# Fitting a nanobody to the helix, strands and loops of a bacterial metallopeptidase

The site on this bacterial metallopeptidase family protein posed a mixed chemical problem. A helix presented opposite charges close together, while the neighbouring strands and loops combined greasy side chains with exposed backbone. A binder had to cover the nonpolar patches without stranding the polar groups between them.

Target sequence: MAEGRGERIVATLDLETFTRLAGAIADELPPRLLRDLNGGISVLPGKKRDGKYYLMGEYIEDPVLGKVIFIHYGSFREILGNAPVEEWEEELRETIVHELRHHVESLAGVDDLSVEEEEELAAEEEENGASSG

Starting nanobody: QVQLVESGGGLVQAGGSLRLSCAASGFTGNKLVLYWYRQAPGKEREWVAAILLPGDITEYADSVKGRFTISRDNAKNTVYLQMNSLKPEDTAVYYCYVYQGRDYWGQGTQVTVSA

Structure prediction before any mutation:
């Protein structure tokens, strides 16, 4: 039996538009927060699961890839679908800032973030609907 | 300035194989996600495969998993798309794409799979 329903993939943002948006968000961030992120912010097309949850982003330190943030477009598509573009942008910004906190915390080693870094992260988390915002 | 040039398209019978190439140059740094897209007549452009450079992490659309393989030639800054077990629904213009400050698209290469 051919199934002709339920597979409509009408995501508000396609992959290339999503990739441009991620780049624009990164360009708006304070440069200090991005220091030594030598693998950059990379948009990967697929979805990624962590148990029963979709993983929207992740921060990785890898001998080959360096320090990199992955953003999983497919996970956004599964969660957001045809939601308004504003929700896509809000969630994407929230995801990027969340992973960036991991990067900045890793740079600090065993110490807490500097007051300046924490203030910059908190400001970004509050603007444009970051996670705890 | 990023430049992308696709090649390797052609006419092939169902079940056959083709290998597409994307010669990529002009990006800053050595870190990049390169995407293959395709657009069939009357349809929206759709993502097919991606490779993260370096590290060569690859991802595929469900419709091509197990049939297509994306890879690269370190010596030539060329990314390949090996397409096996081709089906008529794979008929499309295939594009490579990168984002580095803005969109960069190649000119496209036509793949036609006859029944």

Every structure and outcome here came from computational prediction, and none was tested experimentally. Numbering runs sequentially along each chain, with no antibody numbering scheme. Each step was compared with the parent, meaning the best design up to that point.

At the start, binder Tyr35 and Trp47 covered target Leu15 and Pro45. Binder Arg45 and Asp103 formed salt bridges with target Glu16 and Arg20, respectively.

## Step 1

With p.Glu59Tyr/p.Tyr97Trp, predicted affinity was higher. In CDR2, Glu59 had rested on target Pro45 and hydrogen-bonded to the Gly46 backbone. Tyr59 traded that bond for packing across Leu44, Pro45 and Gly46, a largely nonpolar stretch suited to a ring. In CDR3, Trp97 extended its predecessor's contact with target Glu16 to Thr19.

Binder Asn30 and Lys31 also gained hydrogen bonds, while Tyr37, Leu52 and Ile57 each gave up some contact. Neither mutation could be credited alone, and the pair became the parent.

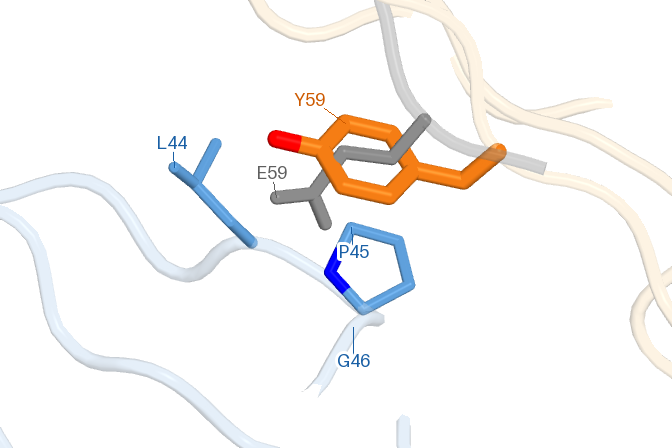
Position 59 in p.Glu59Tyr beside target Leu44, Pro45 and Gly46, with the old side chain gray, the new one orange and target residues blue. Dashes in these pictures mark polar contacts in a single prediction; the text follows the consensus of the predictions, so the two can differ.

## Step 2

The calculation strongly disfavored p.Val33Ser/p.Tyr35Ser/p.Leu52Tyr/p.Trp97Leu. No reliable binding arrangement emerged. In the parent, Tyr35 had covered target Leu15 and Pro45 and hydrogen-bonded to the Val43 backbone. Serine was probably too short for either job, although the other mutations may have contributed.

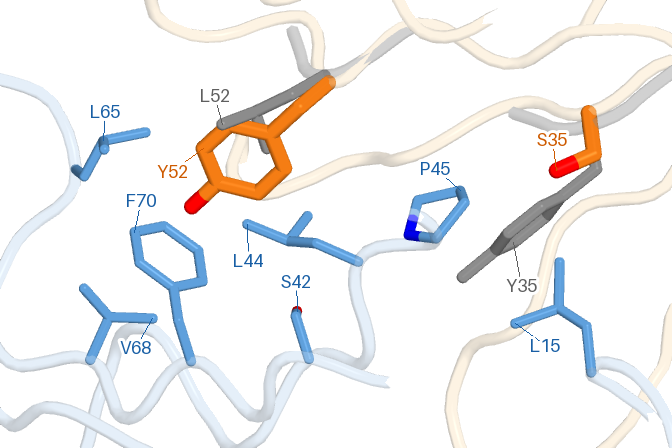
Mutations p.Leu52Tyr and p.Tyr35Ser, overlaid on the parent's pose near target Leu15, Pro45 and Phe70.

## Step 3

Next came p.Pro54Trp/p.Tyr99Thr, which was predicted to impair binding greatly. Pro54 had sat against target Val64 and Leu65, whereas Trp54 lay on Leu65, Val68 and Phe70. Tyr99 had spanned Thr19, Arg20 and Gly23 on the target helix, but Thr99 only grazed Thr19. The binder shifted and lost its CDR1 hydrogen bonds. The new greasy contacts apparently could not offset the displacement and the uncovered helix.

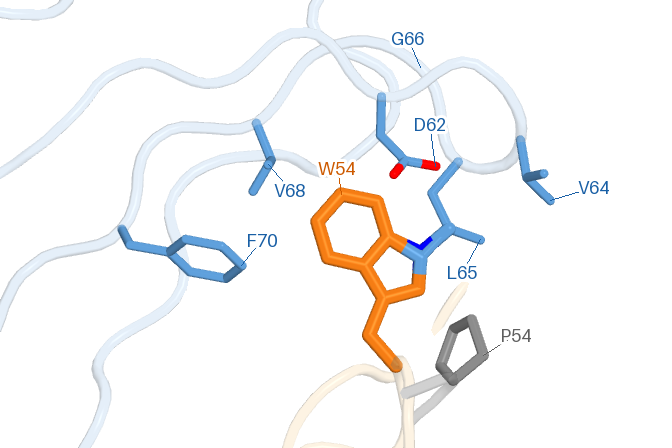
Mutation p.Pro54Trp among target Val64, Leu65, Val68 and Phe70.

## Step 4

The pair p.Tyr35Lys/p.Leu52Ile came out far behind in the prediction. The complex was too uncertain to assign contacts. Lysine would have brought a charge to the nonpolar patch of target Leu15 and Pro45. Isoleucine, branching nearer the backbone, might not have met target Phe70 as Leu52 had.

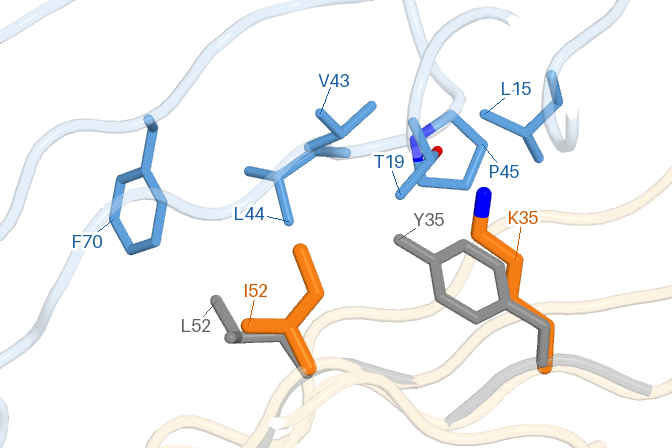
Mutations p.Tyr35Lys and p.Leu52Ile, superimposed on the parent's pose with target Leu15, Val43, Pro45 and Phe70.

## Step 5

Predicted affinity was much lower for p.Tyr35Phe/p.Pro54Leu/p.Tyr59Lys. The model found no dependable placement. Phe35 kept a ring but lacked the hydroxyl for bonding to target Val43. The other mutations removed a rigid proline beside target Val64 and the ring over Leu44 to Gly46, so the hydroxyl could not be singled out.

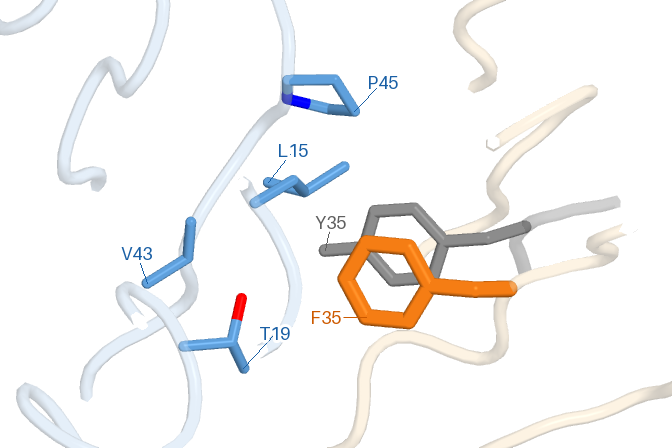
Mutation p.Tyr35Phe beside target Leu15, Thr19, Val43 and Pro45.

## Step 6

The variant p.Asn30Lys/p.Leu53Ser/p.Pro54Lys was far inferior by the score. Lys54 kept proline's contacts and added a salt bridge to target Asp62, while position 53 still only brushed Leu65. Lys30 stayed on target Leu65 but lost asparagine's hydrogen bond to the Val64 backbone, and binder Lys31 lost its bonds to target Gly39 and Ser42. A new ion pair was no guarantee of a gain, perhaps because exposed charges are already well satisfied by water.

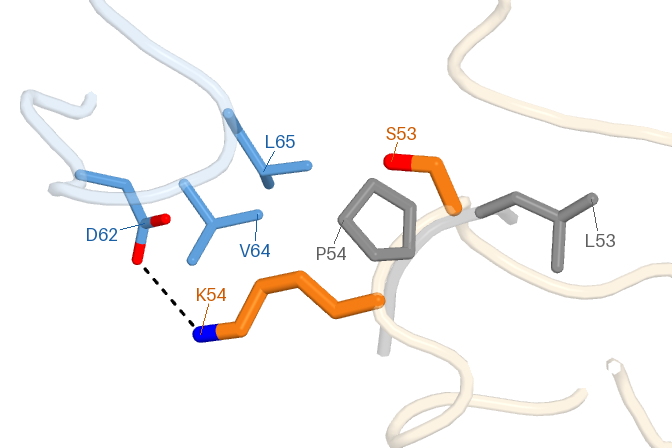
Mutations p.Pro54Lys and p.Leu53Ser next to target Asp62, Val64 and Leu65.

## Step 7

For p.Val33Tyr/p.Tyr35Lys/p.Tyr99His/p.Asp103Gly, the prediction fell far behind the parent. No trustworthy pose remained. The mutations added bulk beside the target strand at Ser42 to Leu44, replaced the tyrosines on Leu15 and the helix face at Gly23, and removed the acid paired with Arg20. Any of these could have mattered.

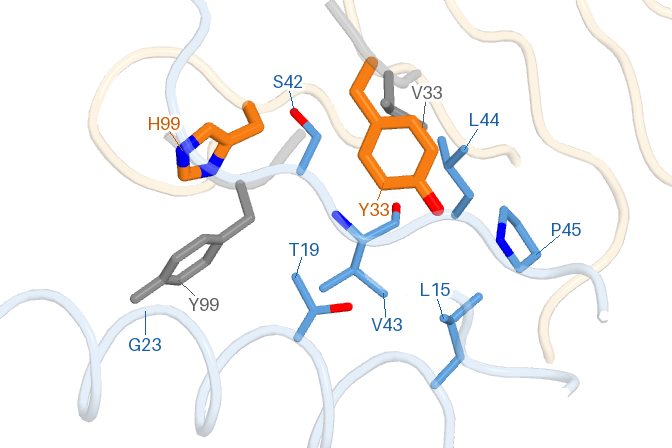
Mutations p.Tyr99His and p.Val33Tyr, placed on the parent's pose near target Thr19, Gly23, Ser42 and Leu44.

## Step 8

The combination p.Asn30Arg/p.Val33Ala/p.Tyr35Thr/p.Tyr99Trp was heavily disfavored by the calculation. Its docking was unresolved. Smaller residues at binder positions 33 and 35 plausibly left a gap against the target strand around Val43. The effects of Arg30 and Trp99 could not be read separately.

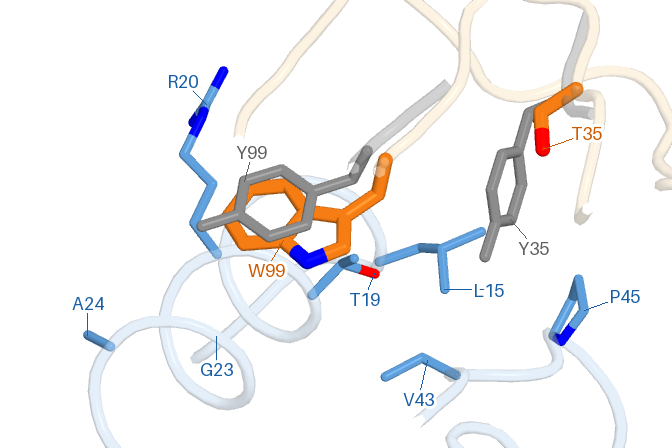
Mutations p.Tyr99Trp and p.Tyr35Thr, overlaid on the parent's pose with target Leu15, Thr19, Arg20, Gly23 and Val43.

## Step 9

The CDR1 pair p.Asn30Arg/p.Lys31Val was predicted to improve binding. Asn30 had hydrogen-bonded to the backbone of target Val64, and Arg30 reached the backbones of both Val64 and Leu65. Arginine's long reach and multiple donors suit a loop's exposed carbonyls.

Val31 made no lasting contact, giving up lysine's bonds to target Gly39 and Ser42 and its packing on Leu65, Val68 and Phe70. Binder Leu32 settled onto Gly39 instead. Arg30 looked the likelier contributor, but was not isolated. Both mutations were carried forward.

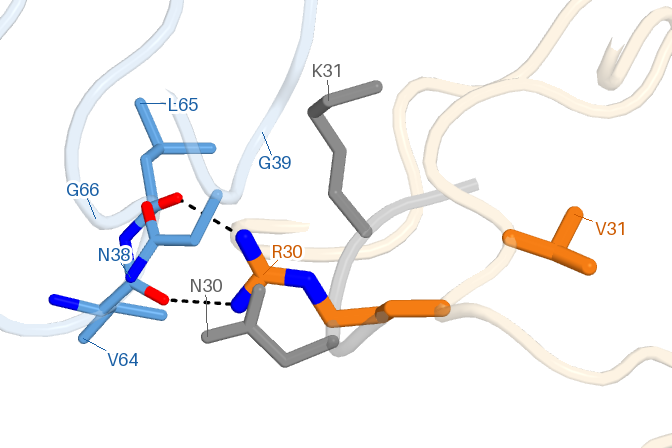
Mutations p.Asn30Arg and p.Lys31Val near target Gly39, Val64 and Leu65, with the old binder laid onto the new pose.

## Step 10

The set p.Leu52Tyr/p.Gly55Val/p.Asp103Glu came out ahead in the prediction. Tyr52 packed on target Leu44, Leu65 and Phe70, just as leucine had in this parent, and Val55 added a faint touch on Leu65. Glu103 preserved the salt bridge to target Arg20, though it lay near the like-charged Glu16. Some contacts disappeared, including binder Arg30's bond to target Val64, so the contacts did not explain the gain well. This variant became the parent.

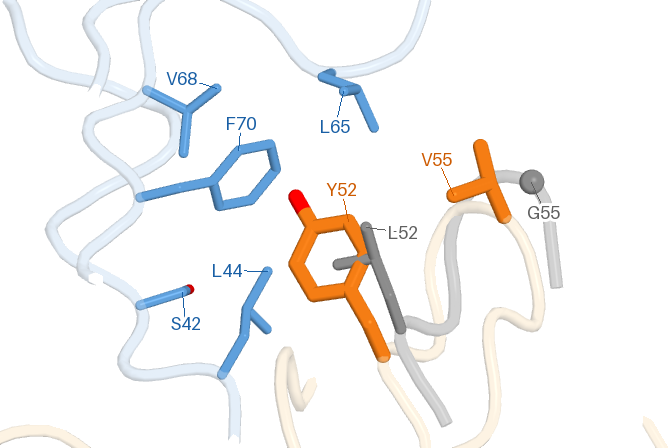
Mutations p.Leu52Tyr and p.Gly55Val facing target Leu44, Leu65, Val68 and Phe70.

## Step 11

Predicted affinity dropped sharply with p.Leu32Pro/p.Tyr35Val/p.Ala50Tyr/p.Glu103Trp. The model could not settle on a complex. Valine could not reproduce Tyr35's bond to target Val43, nor tryptophan the ion pair with Arg20. Tyr50 may also have crowded target Pro45, and Pro32 may have distorted CDR1.

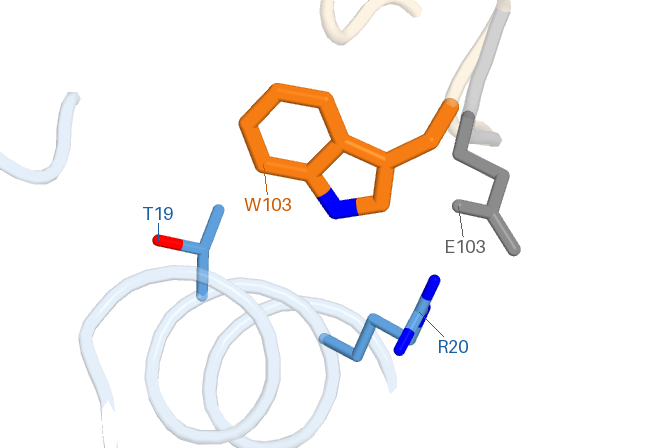
Mutation p.Glu103Trp, superimposed on the parent's pose beside target Thr19 and Arg20.

## Step 12

By the score, p.Arg30Lys/p.Leu32Phe/p.Val33Thr was greatly inferior. Lys30 kept the charge but lost arginine's bond to the backbone of target Leu65, and merely brushed Asn38. Phe32 had no persistent contact, and Thr33, like valine, only skimmed the target strand. CDR1's weaker hold on the loop was a plausible cause, suggesting that charge alone was not enough at position 30.

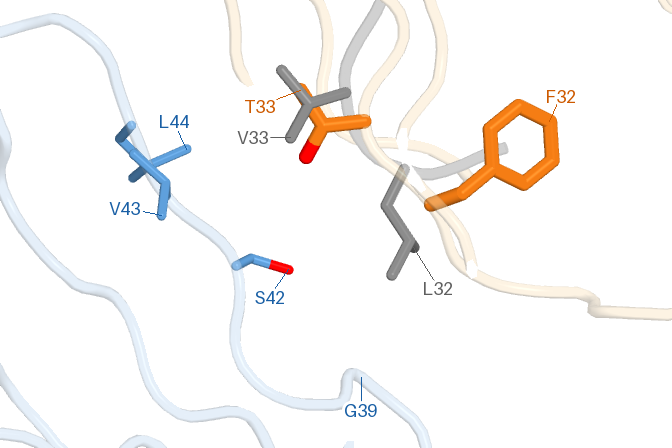
Mutations p.Val33Thr and p.Leu32Phe near target Gly39, Ser42, Val43 and Leu44.

## Step 13

The calculation favored p.Val31Gln/p.Tyr52Leu/p.Trp97Tyr/p.Tyr99Phe. Where valine had been idle, Gln31 hydrogen-bonded to target Ser42 and the Gly39 backbone, and packed on Val68 and Phe70. A long, neutral amide suited this mixed surface. Binder Arg30 also gained contact with target Asn38 and bonds to the backbones of Pro63 and Val64.

Phe99 covered the same helix residues as tyrosine, suggesting that the hydroxyl was dispensable. The reversions to Leu52 and Tyr97 both reduced contact, which pointed to CDR1 as the likely source of the gain. All four mutations entered the parent.

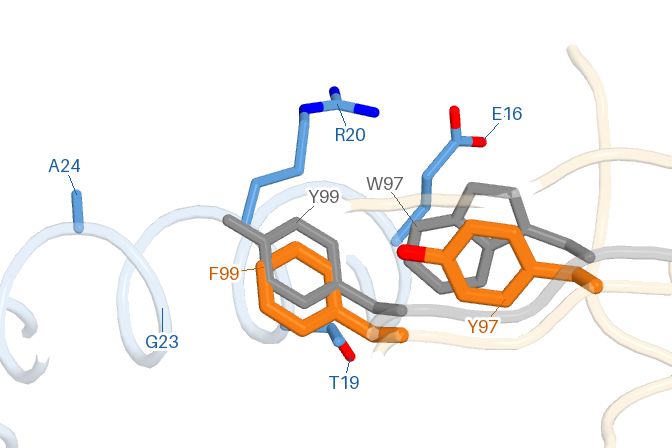
Mutations p.Tyr99Phe and p.Trp97Tyr along target Glu16, Thr19, Arg20 and Gly23.

## Step 14

The double mutation p.Leu52Ile/p.Tyr59Val was predicted to impair binding severely. It yielded no credible pose. Valine was probably too small to replace the ring across target Leu44, Pro45 and Gly46, but isoleucine's fit against Phe70 was also in question.

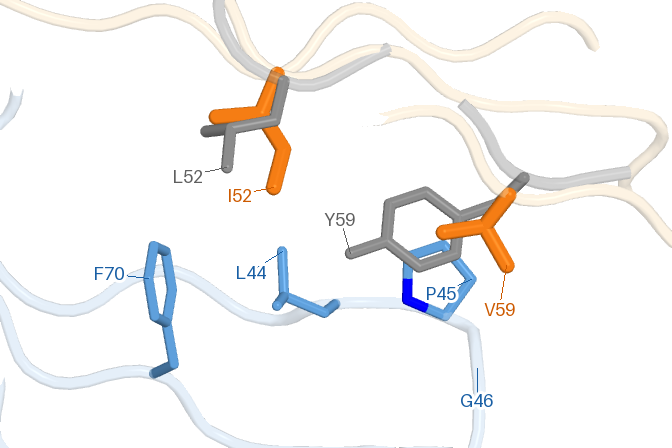
Mutations p.Tyr59Val and p.Leu52Ile beside target Leu44, Pro45, Gly46 and Phe70.

## Step 15

With p.Tyr35Trp/p.Leu52Ala, predicted affinity was far lower. The binder's position was again uncertain. Tryptophan may have been too bulky for the space by target Leu15 and Pro45, while alanine probably could not reach Phe70.

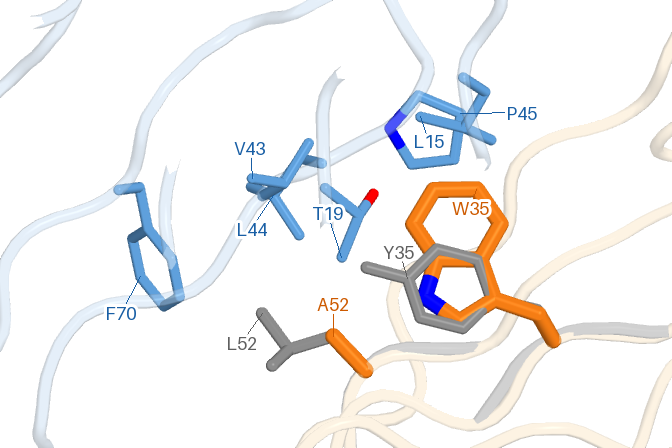
Mutations p.Tyr35Trp and p.Leu52Ala, laid onto the parent's pose with target Leu15, Val43, Pro45 and Phe70.

## Step 16

The pair p.Arg30Pro/p.Tyr35Phe came out about level in the prediction. Pro30 lost arginine's hydrogen bonds but packed on target Asn38, Gly39, Leu65 and Gly66. Phe35 lost the bond to target Val43 yet still covered Leu15 and Pro45. In this background, packing apparently sufficed at both positions. The parent was retained.

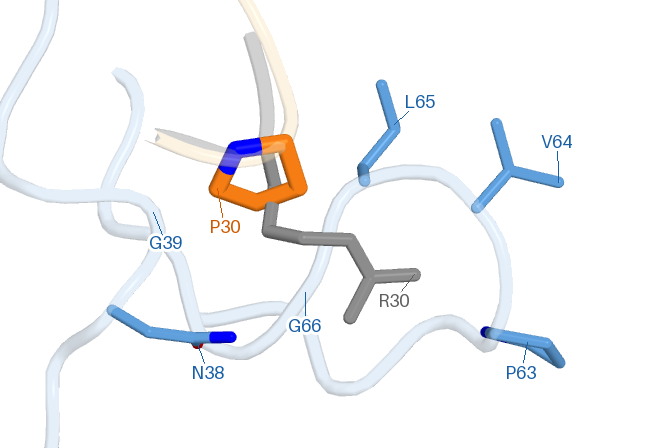
Mutation p.Arg30Pro among target Asn38, Gly39 and the Pro63 to Gly66 loop.

## What the predictions favored

The best design came from step 13. It scored far above the start and had a confidently predicted interface. Its net mutations were p.Asn30Arg/p.Lys31Gln/p.Gly55Val/p.Glu59Tyr/p.Tyr99Phe/p.Asp103Glu.

Final nanobody: QVQLVESGGGLVQAGGSLRLSCAASGFTGRQLVLYWYRQAPGKEREWVAAILLPVDITYYADSVKGRFTISRDNAKNTVYLQMNSLKPEDTAVYYCYVFQGREYWGQGTQVTVSA

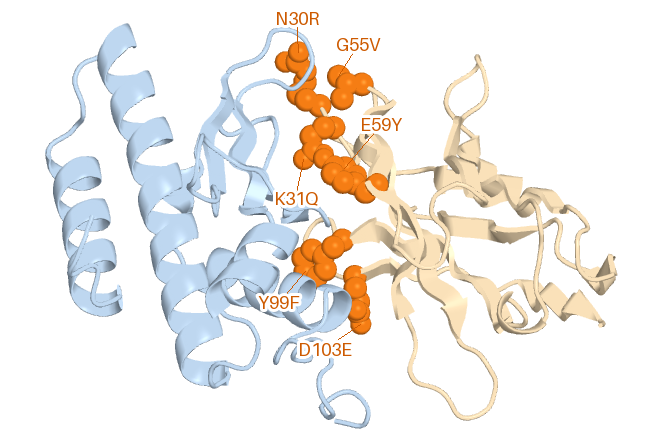
The final complex, with the target pale blue, the binder pale orange and side chains differing from the start as orange spheres.

The predictions favored aromatic cover at binder positions 35, 59 and 99: Tyr or Phe on target Leu15 and Pro45, Tyr across Leu44 to Gly46, and Phe or Tyr over Thr19, Arg20 and Gly23. Binder Trp47, Ala50 and Leu or Tyr at 52 completed the nonpolar surface. The charged helix was matched by binder Arg45 against target Glu16 and an acid at 103 against Arg20. In CDR1, the favored design used Arg30 for loop backbone and Gln31 for target Gly39 and Ser42, although proline was tolerated at 30.

Variants with a small, charged or oversized residue at 35, Lys at 30, Ile or Ala at 52, Lys or Val at 59, or a replacement for Pro54 were all strongly disfavored. Each carried other mutations too, so these are choices to avoid provisionally rather than individually established faults.